# Side-chain swaps in a nanobody against a nucleotidyltransferase domain protein

The target is the polymerase beta nucleotidyltransferase domain-containing protein from Candidatus Roizmanbacteria.

Target sequence: MYIGPFYFDTKEIFGKYPEVKLVYFFGSQAEGKAGPMSDYDFAIYFDEKTPKQKRFDLILKLNGILTSLFKTNQVDIVTLNDDVGSLLKYQAIKGKLIYHVEPYKMIAEPQVLNEYFDFQVFSKQHNL

Starting nanobody, numbered sequentially rather than by an antibody scheme: QVQLVESGGGLVQAGGSLRLSCAASRSNVRIKVMGWYRQAPGKQRELVADITRLGSKRYADSVKGRFTIARDNAKNTAYLQMNSLKPEDTAVYYCNAIRWAGGKESLWGQGTQVTVSS

Here is the predicted structure of the unmutated complex.
């Protein structure tokens, strides 16, 4: 597939890592608002059995691969498996699903949506 | 040339708290991971905690529930809140940062002493 001027095979990149189950591409580059200072943001859902240390190591490895591919340091990766903020995870799943293994979309997206809507109720109750 | 500036160490009684800070000398440099390692006398350096730009974290088992890592990306600064300190936490704490600059680059602070008295 293409992301901006770059072609890459998402199966060749992400398929090497059986722990990786979903990858979303989101943020300004995904929305077609790309400029030289725009971010390439990726969200990964890992197999739930993957230890947190392994997930972190994979994030670093994949960040290096994508940084080299896009020739920019403006690449960030977030995991959907961790508590990194419900709004950020919600924005990620509204992006482009660029790699997936069945049935993990149906597992992960309801969890993200539930966290986001619970946060929205909490914020209104606490004047946020 | 990116340097890490550490602060916040010292002597504290068991059960007390300390907050470590680590700032990159340049705010306009993208740092992928920031965190701390520690080394006690006669022991190997071990990971304490680290955090990615978008908030993915890991902790050593020995500090889970007591230590909290956070970062401020605008200031390229990481913070380690250390609560319920034990004598076993006594060590030199080293800030670590990872960036990509033509390849993976690992940066280290000078270290700060944390001493927990009983």
């Amino acid at each position: 597939m293409y992301i901006g001027p770059f072609y890459f095979d998402t199966k060749e990149i992400f398929g090497k890592y059986p722990e990786v189950k979903l990858v979303y591409f989101f943020g300004s580059q995904a929305e077609g608002k790309a400029g030289p200072m725009s971010d390439y943001d990726f969200a990964i859902y890992f197999d739930e059995k993957t230890p947190k240390q392994k997930r972190f190591d994979l994030i670093l490895k994949l960040n290096g691969i994508l940084t080299s591919l896009f020739k920019t340091n403006q690449v960030d990766i977030v995991t959907l498996n961790d508590d990194v903020g419900s709004l950020l995870k919600y924005q990620a799943i509204k992006g482009k699903l660029i790699y997936h293994v069945e049935p993990y979309k149906m597992i992960a997206e309801p969890q993200v949506l539930n966290e986001y809507f619970d946060f929205q109720v909490f914020s209104k109750q606490h004047n946020l | 040339q990116v340097q890490l500036v550490e602060s916040g160490g010292g002597l504290v009684q068991a059960g007390g708290s300390l907050r470590l800070s680590c700032a990159a000398s340049r705010s306009n440099v993208r740092i992928k991971v920031m965190g701390w390692y520690r080394q006690a006398p006669g022991k190997q350096r071990e990971l304490v905690a680290d955090i990615t730009r978008l908030g993915s974290k890991r902790y050593a088992d020995s500090v889970k529930g007591r230590f909290t890592i956070a970062r401020d990306n605008a200031k390229n600064t990481a913070y380690l809140q250390m609560n319920s300190l034990k004598p076993e936490d006594t060590a030199v704490y080293y800030c670590n940062a990872i960036r990509w600059a033509g390849g993976k680059e690992s940066l280290w602070g000078q270290g700060t002493q944390v001493t927990v008295s009983s």

Every structure and binding effect described here is computed, not measured.

## R58→L

According to the prediction, R58→L makes the binder better at holding the target. In the binder's CDR2, R58 rests against target F56 and forms a salt bridge with target D57. Leucine gives up that bridge, keeps F56 and adds contact with K52 and Q53 on the same helix. Nonpolar coverage of this helix seems to be worth more than the charge pair. This mutant becomes the incumbent, the best design so far and the base for the next swap.

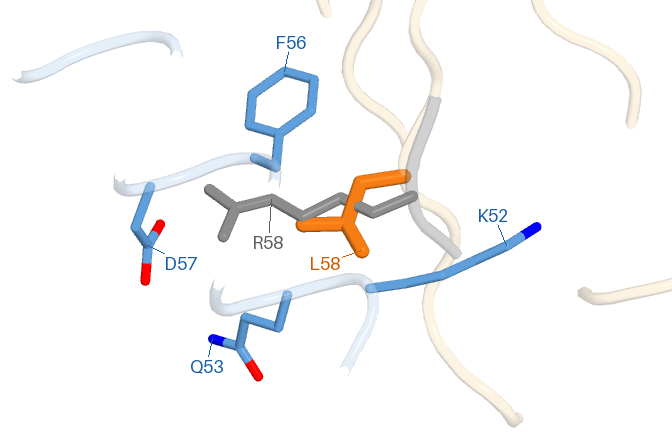
R58→L beside target K52, Q53, F56 and D57, with the old side chain gray, the new one orange and target residues blue. The close-ups each come from a single predicted structure, whose polar contacts are dashed; a bond that most other predictions lack is treated as absent in the text.

## L54→F and W100→Y

Think of L54→F with W100→Y as a predicted downgrade to binding. Phenylalanine keeps leucine's contacts with target D76 and V78 and adds I77 and L88. In CDR3, tyrosine retains tryptophan's contacts, touches target N63 and hydrogen-bonds to the backbone of target L60. Binder S56 also gains a hydrogen bond to target D82. These gains do not explain the decline, and neither swap can be blamed alone. Both are dropped.

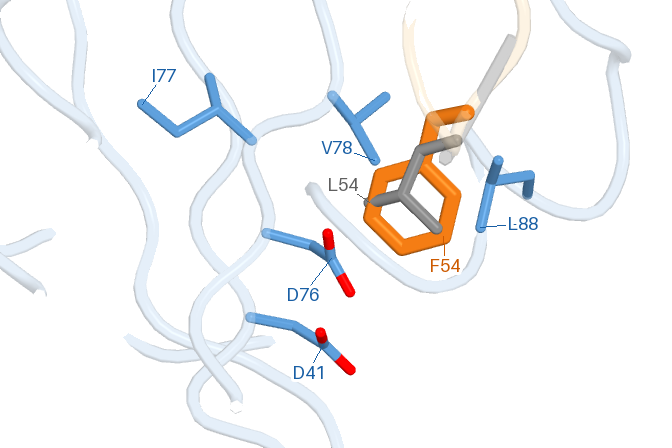
L54→F with target D76, I77, V78 and L88.

## K32→E

Expected binding for K32→E is far worse than that of the incumbent. The binder's K32, in CDR1, hydrogen-bonds to target N63 and T67 and to the backbone of N73 and V75. The mutant cannot be placed reliably on the target, so its contacts are unknown. Lysine donates hydrogen bonds, whereas charged glutamate only accepts them, so the swap probably dismantles this network. K32 stays.

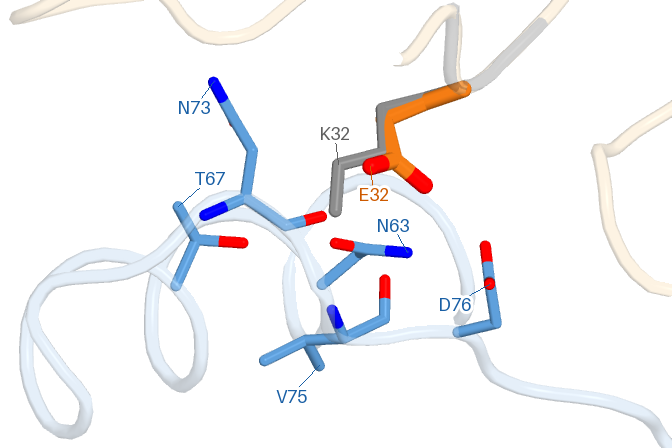
K32→E laid onto the earlier design's pose, near target N63, T67, N73 and V75.

## R30→H and T52→F

The prediction is that R30→H and T52→F together improve the binder's hold. Histidine stays against target N73 and Q74, trading arginine's salt bridge with D76 for hydrogen bonds to Q74, D76 and the N73 backbone. At binder position 52, threonine touches only target F56, while phenylalanine also reaches I59 and L60. A polar ring meets polar partners and a nonpolar ring meets a hydrophobic patch, so either could be responsible. Both join the incumbent.

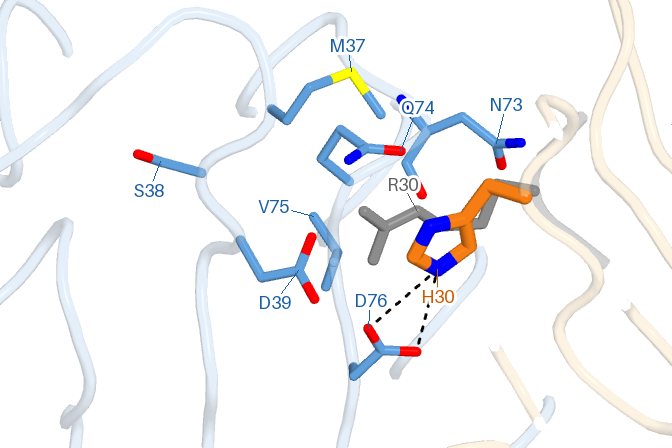
R30→H with target N73, Q74 and D76.

## W100→Q

Think of W100→Q as roughly neutral for predicted binding. Tryptophan lies against target G64 and T67, and its backbone hydrogen-bonds to target N73. Glutamine only grazes N73. The backbone of binder R99 picks up a bond to N73, while binder I98 loses contact with target L60. The large ring appears dispensable, perhaps because a neighbor can supply the backbone bond. The incumbent keeps W100.

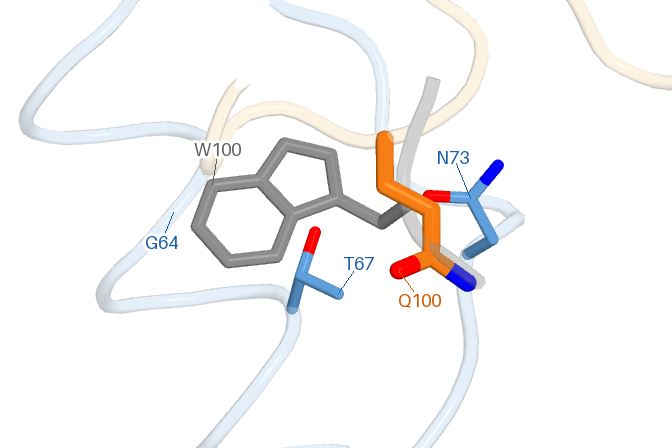
W100→Q with target G64, T67 and N73.

## S56→T

Computed binding with S56→T is likely better than the incumbent's. Both residues hydrogen-bond from CDR2 to the backbone of target T79, but threonine also fits against that residue. Its extra methyl group plausibly adds close contact while leaving the hydroxyl available. The swap is carried forward.

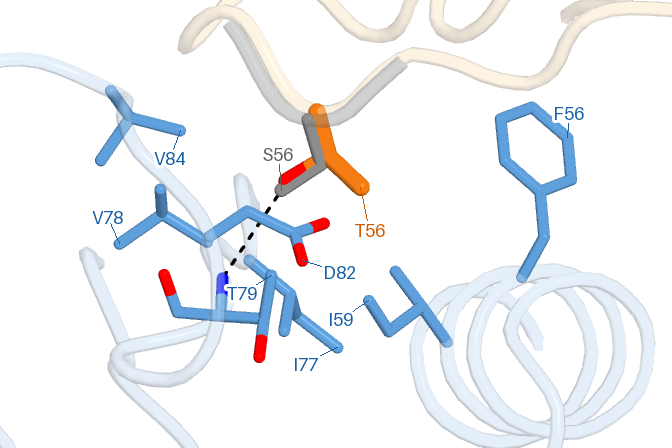
S56→T amid target I59, V78, T79 and D82.

## H30→T and T56→M

According to the prediction, H30→T with T56→M makes the binder far worse at holding the target. Threonine at position 30 still touches target N73 but loses the hydrogen bonds to N73, Q74 and D76. Methionine spreads across target K52, R55, F56, I59, T79 and D82, yet gives up the bond to the T79 backbone. Elsewhere, binder K57 gains a backbone bond to target K52, and binder W100 reaches target N63. The lost hydrogen bonds may outweigh all this, though the two swaps cannot be separated. Neither is kept.

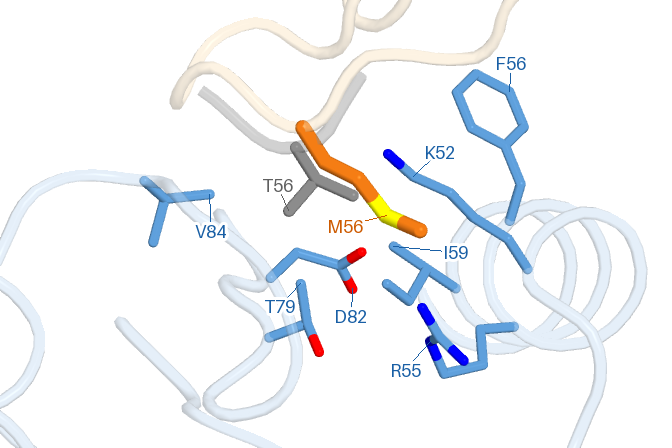
T56→M with target K52, R55, F56, I59, T79 and D82.

## L54→I

Think of L54→I as a large downgrade to modelled binding. Both isomers contact target D76 and V78, but in the mutant, binder T56 loses its hydrogen bond to the backbone of target T79. Isoleucine branches closer to the main chain and may shift CDR2, although the contacts hardly account for so large an effect. L54 stays.

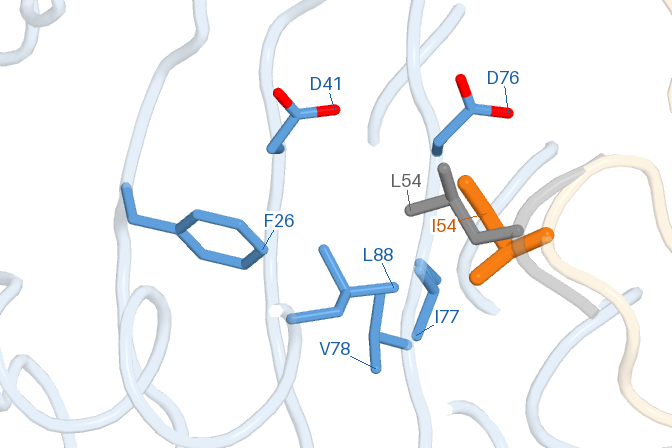
L54→I with target D76, I77 and V78.

## L58→I

Predicted binding for L58→I is about equal to that of the incumbent. Isoleucine covers the same target residues as leucine: K52, Q53 and F56. The swap that is so costly at binder position 54 is tolerated here, suggesting that nonpolar character matters more than exact shape at this spot. The incumbent is unchanged.

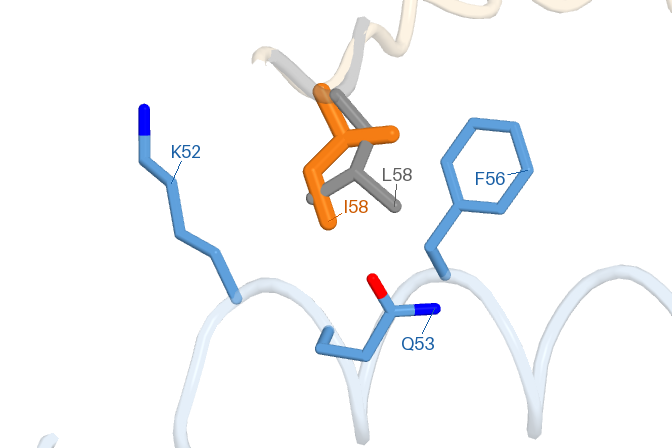
L58→I with target K52, Q53 and F56.

## L58→K

The prediction has L58→K weakening the binder's hold. Lysine keeps target Q53 and F56, loses target K52, and does not recover arginine's salt bridge with D57. Both positive residues tried here trail leucine, possibly because their charge sits poorly near the target's K52. L58 is retained.

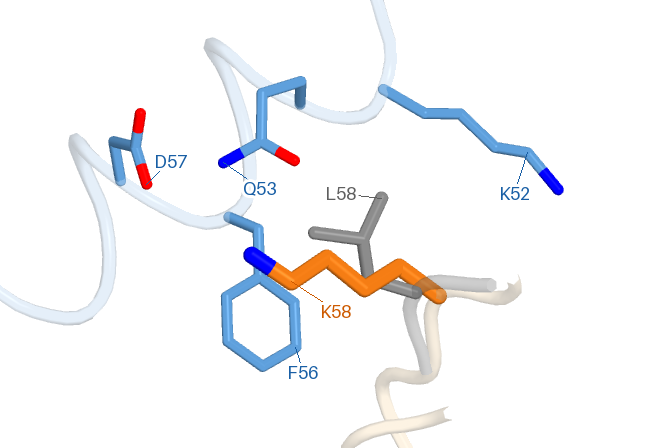
L58→K with target K52, Q53, F56 and D57.

## R53→L

Read R53→L as a large predicted downgrade to binding. In CDR2, arginine both lies against target D76 and forms a salt bridge with it. Leucine preserves the contact but cannot pair with the charge, and a new contact between binder L54 and target I77 does not compensate. Unlike the bridge from position 58, this one appears important. R53 stays.

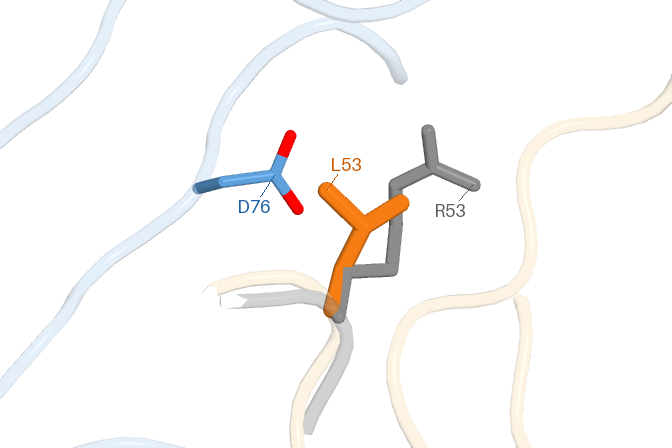
R53→L beside target D76.

## G55→Y

With G55→Y, expected binding is worse than the incumbent's. The CDR2 glycine scarcely reaches target V84, whereas tyrosine settles against V84 and L88. Binder V33 and F52 gain contacts too. Over in CDR1, however, H30 loses its hold on target Q74 and its bond to the backbone of target N73. Added bulk may tilt the binder away from those polar partners. The swap is dropped.

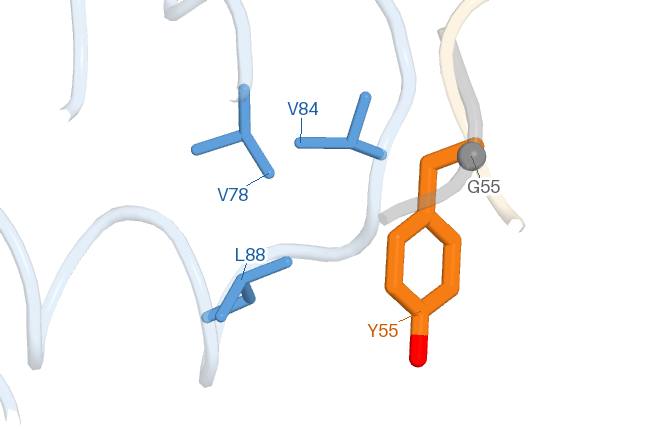
G55→Y with target V78, V84 and L88.

## F52→I

According to the prediction, F52→I makes the binder worse at holding the target. Isoleucine still meets target F56, I59 and L60. Around it, binder V33 gains contact with target L60 as binder I98 loses it, and binder T56 no longer bonds to the backbone of target T79. The aromatic ring may seat the surrounding loops better than a smaller, branched side chain. The incumbent keeps F52.

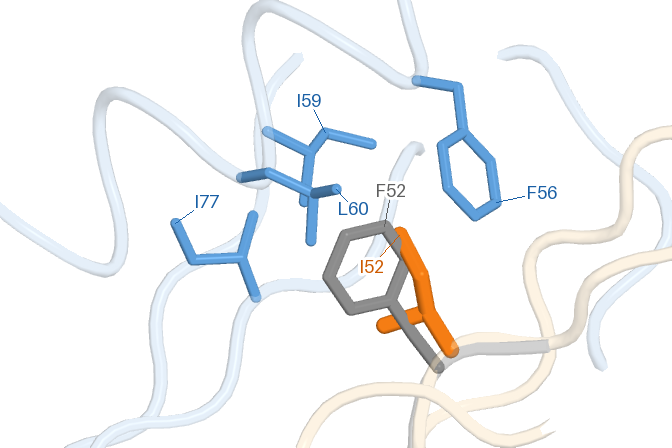
F52→I with target F56, I59 and L60.

## K104→H

Think of K104→H as a predicted upgrade to binding. The CDR3 lysine only brushes target L60, while histidine rests against it and hydrogen-bonds to its backbone. Binder W100 gives up contact with L60 and its backbone bond to target N73. A compact ring offering both surface contact and a hydrogen bond apparently repays those losses. This mutant becomes the incumbent.

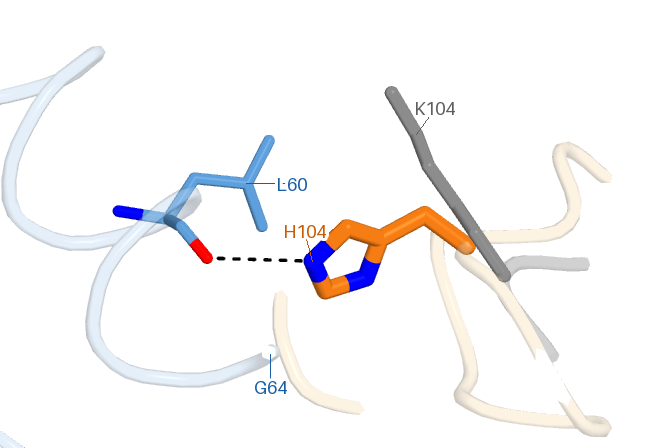
K104→H with target L60 and G64.

## K57→I

Computed binding for K57→I is likely on a par with the incumbent's. Lysine at this CDR2 position makes only glancing contact with target F56 and D83, and isoleucine is similarly peripheral to F56 and D82. Neither side chain seems engaged enough to matter. The swap is not kept.

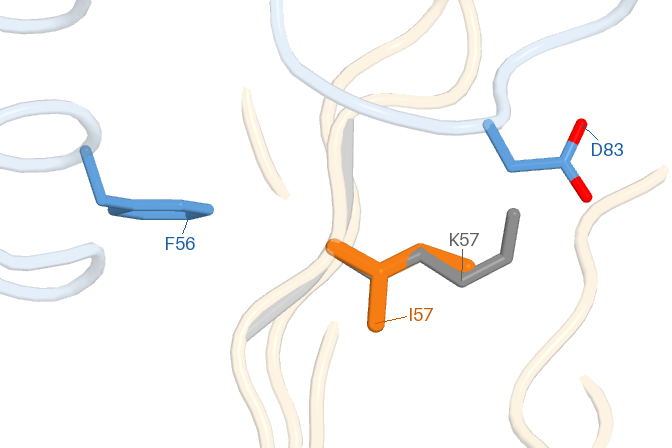
K57→I near target F56 and D83.

## The resulting design

The best design overall carries R30→H, T52→F, S56→T, R58→L and K104→H. It is predicted to bind far better than the starting nanobody, and its interface is modelled with confidence.

Final sequence: QVQLVESGGGLVQAGGSLRLSCAASRSNVHIKVMGWYRQAPGKQRELVADIFRLGTKLYADSVKGRFTIARDNAKNTAYLQMNSLKPEDTAVYYCNAIRWAGGHESLWGQGTQVTVSS

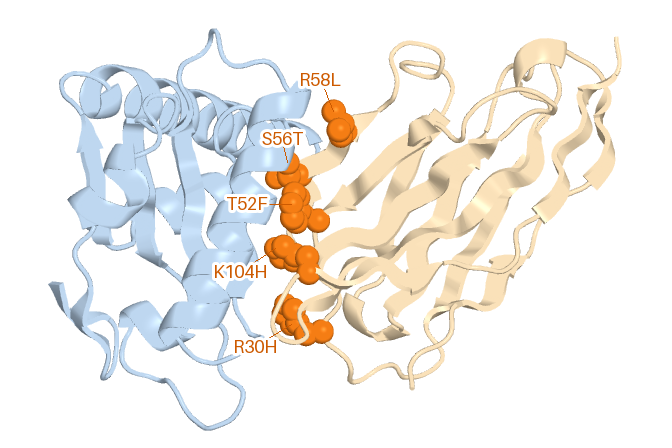
The final complex, with the target pale blue, the binder pale orange and side chains that differ from the start as orange spheres.

## What this target wants from a binder

On the target's polar patch, around N63, T67 and N73 to D76, the predictions favor hydrogen-bond donors and well-placed positive charge. Binder K32 and R53 have the clearest support, since swapping either alone sharply lowers predicted binding. H30 suits the same patch, although it is only tested alongside other swaps.

Along the target helix bearing F56, I59 and L60, they favor an aromatic ring at binder position 52, leucine or isoleucine at 58, and histidine at 104. Against the target strand from D76 to T79, they favor leucine at binder position 54 and threonine at 56, with glycine between them. Binder positions 57 and 100 look more forgiving.

The predictions argue against negative charge at binder position 32, loss of charge at 53, isoleucine at 52 or 54, a bulky ring at 55 and positive charge at 58. They also caution against chasing extra contacts at the expense of the hydrogen bonds from binder H30 and T56, whose loss accompanies several of the predicted declines.